# Fitting a minibinder to a Nocardiopsis polyketide cyclase/dehydrase

The surface covered by this 76-residue minibinder was mostly hydrophobic. On the target, a polyketide cyclase/dehydrase from Nocardiopsis, it ran from a helical stretch, across loops bearing methionine and phenylalanine, to strands edged with arginines.

Target sequence: MAGHEIDERGLLSGPNTTERPRTTSTAVYTAHFDAPPDRVFAFCTSRSGLEDSMPGGVRVLRWPEAGFAEGETMVMRWRLAGLLPVRWVGVIDSFEEGDHFTDLQLRGMFRYFRHTHTTAPEGAGTAYTDRVEFASLFGPIVDRTVLRFVMDRMFLQRLARMRELVEAGA

Starting binder: MTKKELKDMKIFAEAFLLLSFVKEVLTDPNPEGEQKAVVKKAFKKLDKLLDKLPDSNPIFKNFKKAVRKILKPLRN

Predicted starting complex, target first:
């Protein structure tokens, strides 16, 4: 029962964001990294990988220290525009070591947010994909126009930072 | 995209993020102290940004209407 193991201090007091709404949008962002797939995957599943690659800065408040597995939760705080501490709570909805993992929003700014990270060999490096299924509180017109513009910029910045870090051997 | 359209998109993006923050803090029964310390200013900035978005664009007009409906029960 993924998505139901978060603390009872009110993290589940809002609407259930794990229930897929009738209408969602999908965005896919891809990159090639000149680093081995196991290094890229280890980076993506690490606390420091998350903290170092997210635009605007993020601090991990709770992390699955025994490793990623279905049902494990995480809590983080983003500083939107460097100032606004926004809390995000997620659960690992799917996991296969060396292949992919999916985080699903339990609490955050979206009505629904499901993000699959995939690594695969590509030449001597890695084909990396972020696949995001999402919906905001404002419906598909906003989601597919202005919100998509914001997400594209954020994810492209994230991929650029990831490239710097994984290719530098970080 | 024109310079004007890009400027409006950046205003919208900031307003969307401020709304997400303000809504989270004001609907949380136990918000964090750092969040509480800044939410009033974030709310005021959100109002100002909404006023900058042109009503001539139906996407922005509908967004402003929806945001004001969401915020109405949260105002003091």
């Amino acid at each position: 029962m993924a998505g139901h193991e978060i603390d009872e201090r009110g993290l589940l007091s809002g609407p259930n964001t794990t229930e897929r709404p009738r209408t969602t949008s999908t965005a896919v962002y891809t990159a090639h990294f000149d680093a081995p797939p196991d290094r890229v995957f280890a980076f993506c599943t690490s606390r420091s990988g998350l903290e170092d690659s997210m635009p605007g800065g993020v601090r991990v408040l709770r992390w699955p220290e025994a490793g990623f597995a279905e049902g494990e939760t995480m809590v983080m705080r983003w500083r939107l525009a460097g100032l606004l501490p926004v809390r995000w709570v997620g659960v690992i909805d799917s996991f296969e070591e060396g292949d992919h993992f999916t985080d699903l929003q339990l609490r955050g700014m979206f009505r629904y947010f499901r993000h699959t990270h995939t690594t695969a060999p590509e030449g001597a490096g890695t084909a990396y994909t972020d696949r995001v299924e999402f919906a905001s509180l404002f419906g598909p017109i906003v989601d597919r126009t202005v919100l998509r513009f914001v997400m594209d910029r954020m994810f492209l910045q994230r991929l650029a930072r990831m490239r710097e870090l994984v290719e530098a051997g970080a | 995209m024109t310079k004007k359209e890009l400027k409006d998109m950046k205003i919208f993006a900031e307003a969307f993020l401020l709304l997400s923050f303000v809504k989270e803090v004001l609907t949380d029964p136990n918000p964090e102290g750092e969040q509480k310390a800044v939410v009033k200013k974030a709310f005021k900035k959100l109002d100002k940004l909404l006023d900058k978005l042109p009503d001539s664009n139906p996407i922005f007009k509908n967004f402003k209407k929806a945001v004001r409906k969401i915020l109405k029960p949260l105002r003091n």

The binder's first helix spanned this surface from target Phe149 to Pro85. Its second helix and the preceding loop faced the arginines, while its third lay against target Phe138 and Val146. Each mutant was built on the best design so far and compared with it. All structures and binding effects described here were computed, not measured.

## p.Leu18Val and p.Phe63Leu

Carrying p.Leu18Val and p.Phe63Leu, the binder was predicted to hold the target about as tightly as the starting design. Both smaller side chains kept their partners, target Leu84 and Phe138 respectively, although binder Ala66 and Ile70 lost touch with Phe138. Neither edit was kept.

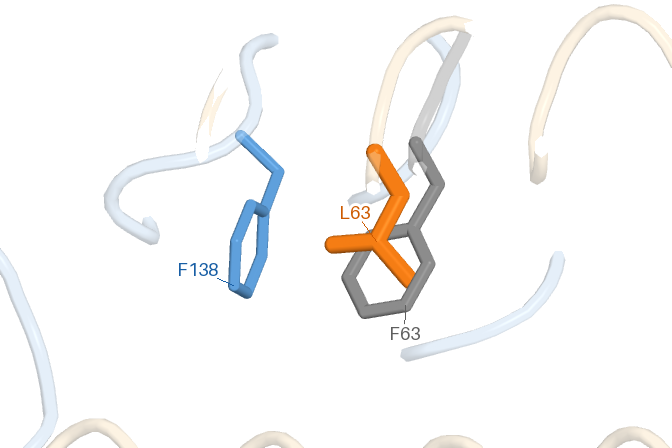
The p.Phe63Leu edit beside target Phe138, with the old side chain in gray, the new one in orange and the target in blue. Each close-up shows one of several predicted models, with close polar atoms joined by dashes; a bond that most other predictions lack is treated as absent in the text.

## p.Ser20Ile

With p.Ser20Ile, the binder ranked far below the starting design in predicted binding. The small serine had rested against target Met109, and the mutant could not be placed reliably. A branched side chain may have crowded this spot, so far as one can guess without a firm structure. Serine stayed.

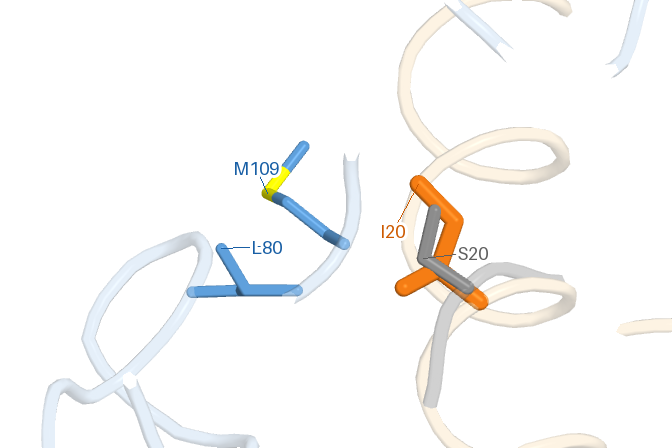
The p.Ser20Ile edit with target Leu80 and Met109.

## p.Phe21Met

Versus the starting design, p.Phe21Met was expected to bind worse. Binder Phe21 had covered target Leu84, Pro85 and Val86, whereas the methionine mutant had no trustworthy binding arrangement. A flexible chain was perhaps a poor substitute for a flat ring, and phenylalanine remained.

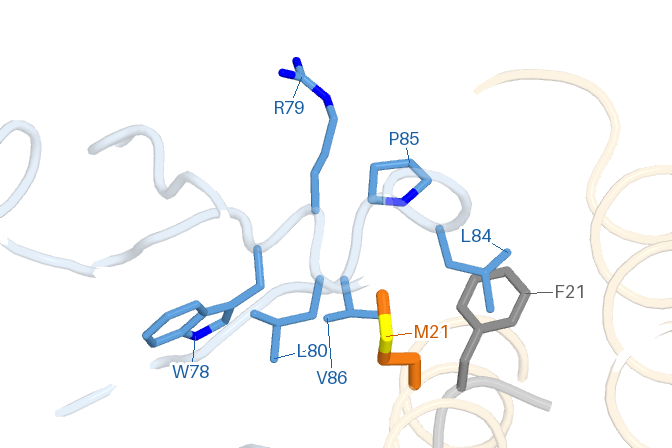
The p.Phe21Met edit with target residues including Leu84, Pro85 and Val86.

## p.Phe12Ala

On this binder, p.Phe12Ala was predicted to tighten binding greatly. Phenylalanine had touched target Val142 and Val146; alanine kept only Val146, and the binder shifted. Its Lys10 and Ala13 reached target Phe149 and its Glu24 met Val86, while some contacts went, including that of binder Met1 with Phe149. The bulky ring may have prevented the helix from settling. This mutant became the best design so far.

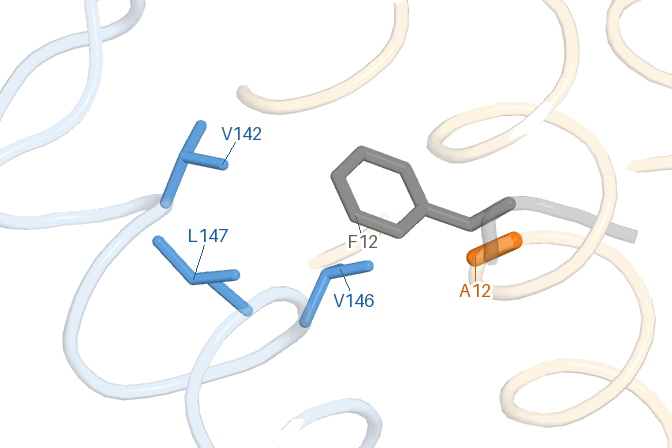
The p.Phe12Ala edit with target Val142, Val146 and Leu147.

## p.Phe16Tyr and p.Phe21Tyr

With p.Phe16Tyr and p.Phe21Tyr, predicted binding fell below that of the best design so far. Both rings kept their neighbours, but binder Glu24 lost its hydrogen bond to the backbone of target Arg87, and binder Glu32 and Glu34 lost salt bridges to target Arg77. The added hydroxyls may have disturbed the fit, though neither could be blamed individually. Both were dropped.

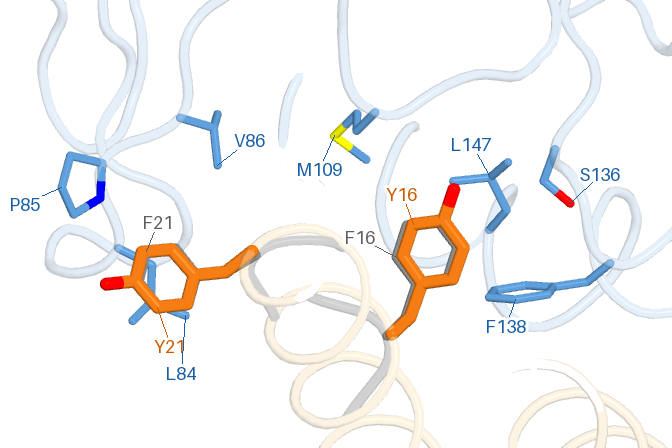
The p.Phe16Tyr and p.Phe21Tyr edits with target residues including Pro85, Met109 and Phe138.

## p.Leu18Tyr

Compared with the best design so far, p.Leu18Tyr was computed to bind better. Tyrosine lay against target Leu84 as leucine had, and binder Phe16 regained a contact with target Ser136. The broader ring may have covered Leu84 more fully. The edit was carried forward alongside p.Phe12Ala.

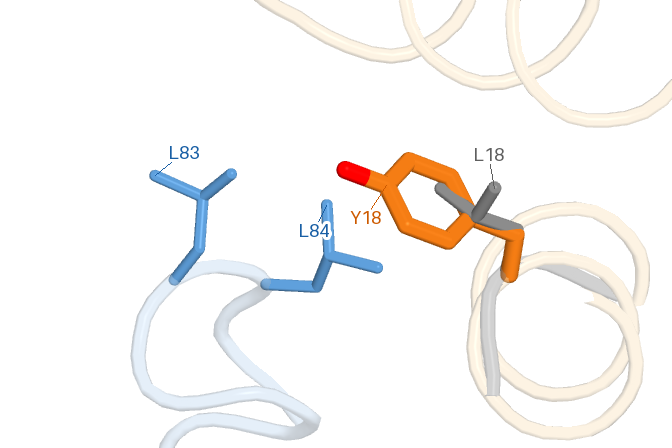
The p.Leu18Tyr edit with target Leu83 and Leu84.

## p.Phe63Ile and p.Ala66Ile

Together, p.Phe63Ile and p.Ala66Ile were predicted to loosen binding. By now binder Phe63 sat against target Val142 and Val146, and isoleucine reached only Val142. Binder Ile66 met target Phe138, which alanine had merely grazed, but that apparently did not compensate. The pair was set aside.

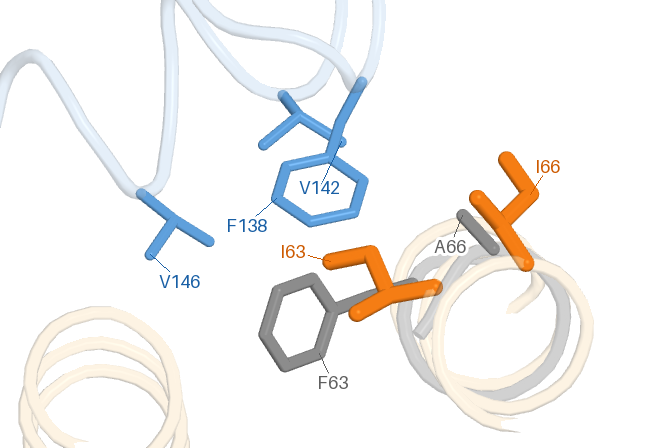
The p.Phe63Ile and p.Ala66Ile edits with target Phe138, Val142 and Val146, the old binder overlaid on the new pose.

## p.Phe21Tyr

With p.Phe21Tyr alone, the binder was predicted to rank far below the best design so far. Tyrosine kept the ring's contacts with target Leu84 and Pro85 and added Val86, so the contacts did not explain the drop. One possibility is the cost of burying a hydroxyl among nonpolar groups. Phe21 was retained.

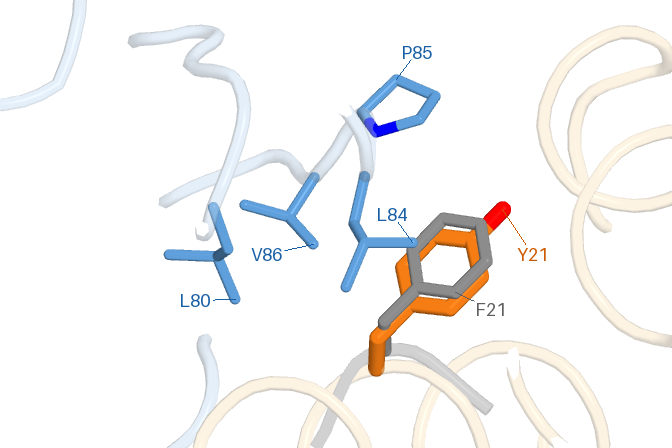
The p.Phe21Tyr edit with target Leu80, Leu84, Pro85 and Val86.

## p.Glu24Lys

Versus the best design so far, p.Glu24Lys was expected to bind about equally well. Glutamate had touched target Val86 and hydrogen-bonded to the Arg87 backbone; lysine did neither and put a positive charge near target Arg107. These unfavorable-looking changes left the even result unexplained, unless this position contributed little. Glutamate stayed.

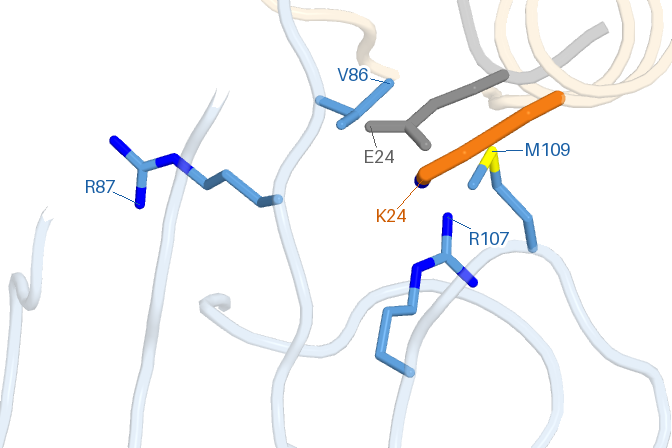
The p.Glu24Lys edit with target Val86, Arg87, Arg107 and Met109.

## p.Ser20Phe

For p.Ser20Phe, the prediction was looser binding. The ring reached beyond serine's partner, target Met109, to Leu80, Val86 and Gly108, but binder Phe16 lost target Ser136 and binder Glu24 lost Val86. As with isoleucine, extra bulk here may have interfered with the seating of the helix. The edit was discarded.

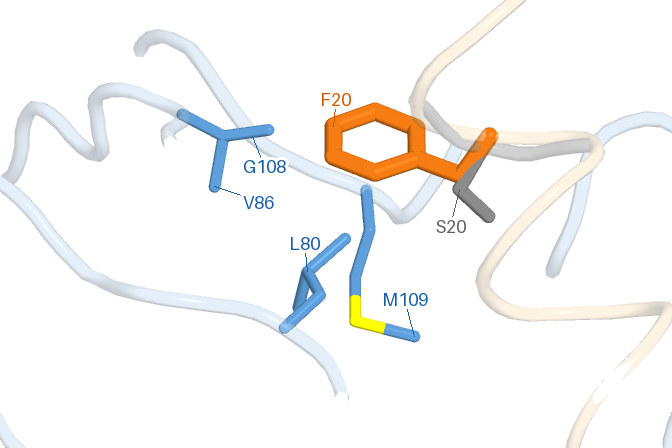
The p.Ser20Phe edit with target Leu80, Val86, Gly108 and Met109.

## p.Phe63Val

With p.Phe63Val, modelled binding dropped far below that of the best design so far. Valine only brushed target Val142 and Val146, where phenylalanine had rested. It was probably too short to bridge the gap from the third helix, and it was not kept.

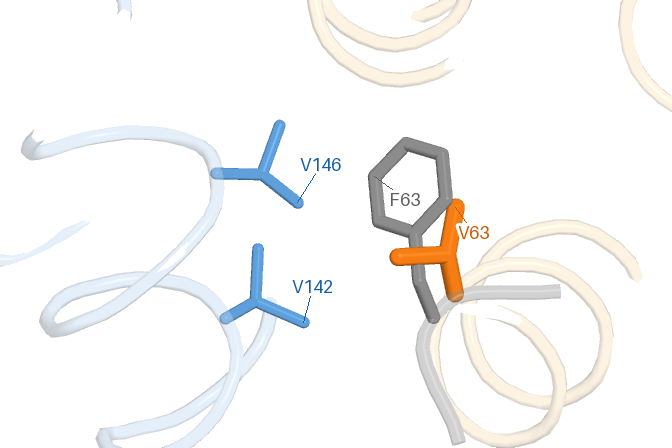
The p.Phe63Val edit with target Val142 and Val146.

## p.Asn30Asp

Against the best design so far, p.Asn30Asp was predicted to bind about as well. This binder loop residue had only skimmed target Arg9, and aspartate found no stable partner despite its negative charge. The position seemed peripheral, and asparagine remained.

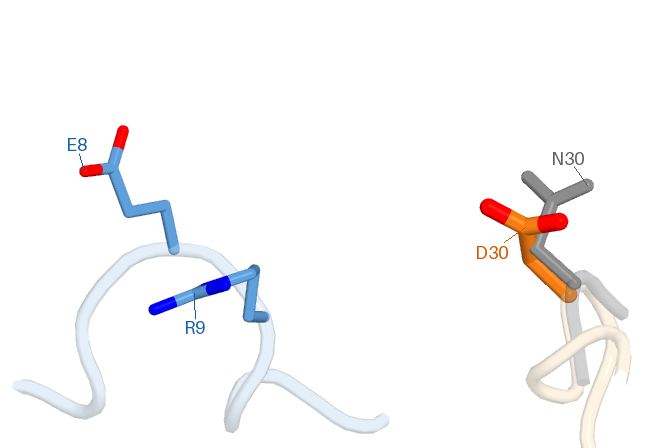
The p.Asn30Asp edit with target Glu8 and Arg9.

## p.Phe21Trp and p.Phe63Ile

Combining p.Phe21Trp and p.Phe63Ile made computed binding much looser. Tryptophan added a contact with target Val86 and a hydrogen bond to the Pro85 backbone, but binder Phe16 lost target Met109, and binder Leu17 lost target Ala81. Binder Ile63 again missed target Val146. Either edit, or both, could have been responsible, and neither was kept.

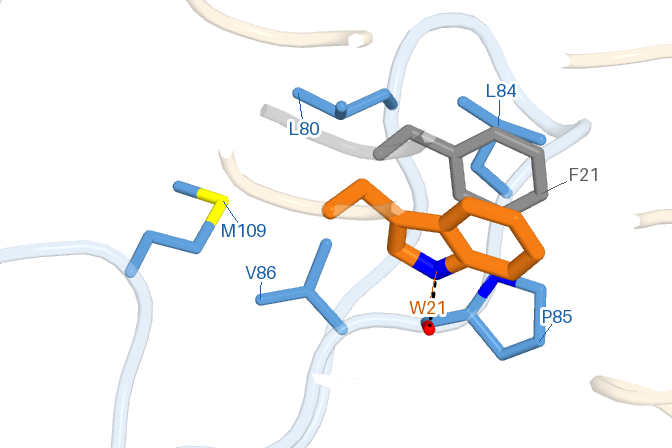
The p.Phe21Trp edit with target Leu80, Leu84, Pro85, Val86 and Met109.

## p.Ala13Val and p.Leu19Val

With p.Ala13Val and p.Leu19Val, the binder was predicted to rank below the best design so far. Binder Val13 kept target Phe149 and added Val150, while binder Val19 stayed on target Phe138. Binder Lys10 lost its contact with Phe149, though it also left the like-charged target Arg153. Added bulk at position 13 may have nudged the helix, but the edits were not tested separately. Both were dropped.

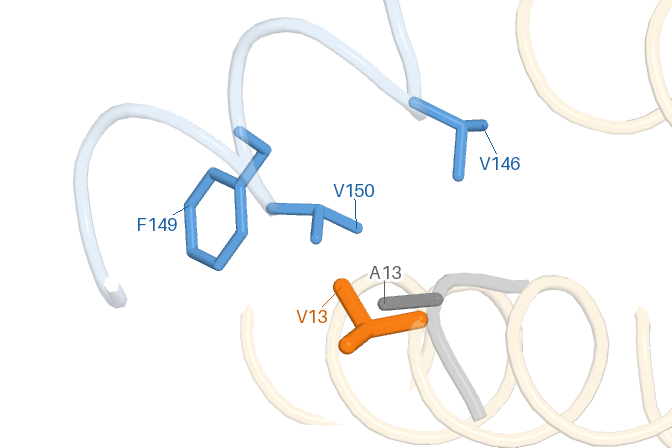
The p.Ala13Val edit with target Val146, Phe149 and Val150.

## p.Phe21Ile

Versus the best design so far, p.Phe21Ile was expected to bind far worse. Isoleucine kept target Leu84 but traded Pro85 for Leu80. Binder Glu32 and Glu34 also lost salt bridges to target Arg87 and Arg79 respectively, suggesting that the phenyl ring helped position the neighbouring acidic segment. Phenylalanine stayed.

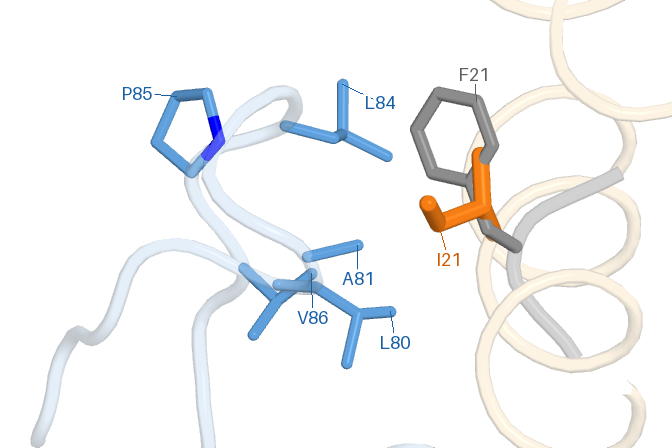
The p.Phe21Ile edit with target Leu80, Ala81, Leu84, Pro85 and Val86.

## p.Leu19Ala and p.Val38Leu

Together, p.Leu19Ala and p.Val38Leu were predicted to tighten binding. Alanine still touched target Phe138, which binder Val67 now rejoined. On the second helix, Leu38 reached target Pro85, whereas valine had lacked a consistent partner. Trimming one side chain and extending another may have evened out the fit, although neither edit could be credited alone. Both were kept.

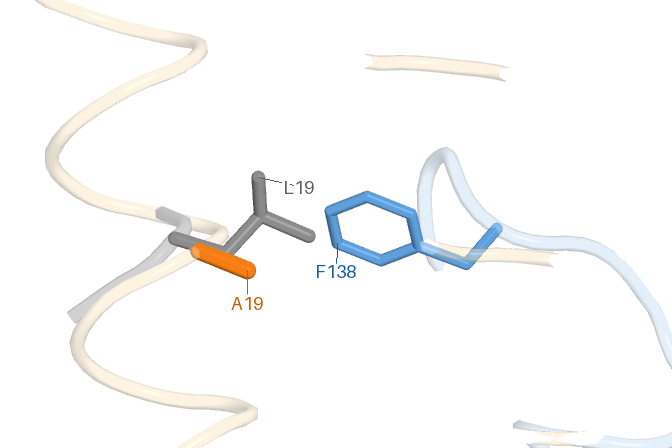
The p.Leu19Ala edit with target Phe138.

## The resulting design

The best design overall carried p.Phe12Ala, p.Leu18Tyr, p.Leu19Ala and p.Val38Leu. It was predicted to bind far better than the start, with a confidently modelled interface.

Final binder: MTKKELKDMKIAAEAFLYASFVKEVLTDPNPEGEQKALVKKAFKKLDKLLDKLPDSNPIFKNFKKAVRKILKPLRN

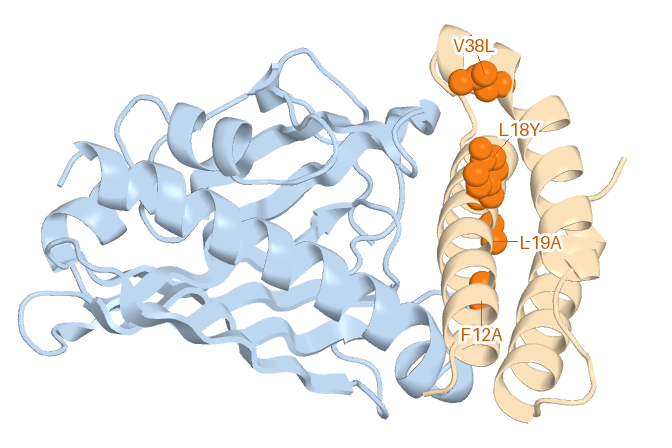
The whole final complex, with the target in pale blue, the binder in pale orange and the side chains that differ from the start as orange spheres.

## What this target wants from a binder

The predictions favored a hydrophobic face with bulk in specific places. Binder position 21, over target Leu84 and Pro85, did best with phenylalanine: every mutant that replaced it fared worse. Binder Phe16 sat among target Met109, Phe138 and Leu147, though it was never edited alone. Once position 63 faced target Val142 and Val146, phenylalanine was preferred to shorter, branched side chains; leucine had been tolerated earlier, in a paired edit, when it faced Phe138.

Between these rings, the predictions favored small binder residues: alanine at 12, serine at 20 and, on the evidence of paired edits only, alanine at 13 and 19. Tyrosine at 18 suited target Leu84, and leucine at 38, also introduced in a pair, extended the coverage of Pro85. Binder Asp28, Glu32 and Glu34 complemented the target's arginines, whereas charge changes at 24 and 30 made little predicted difference.

The predictions argued against enlarging position 20, shortening 63 to valine or altering the ring at 21. They also gave reason to distrust extra contacts alone, since several side chains touched more of the target while the design as a whole ranked lower.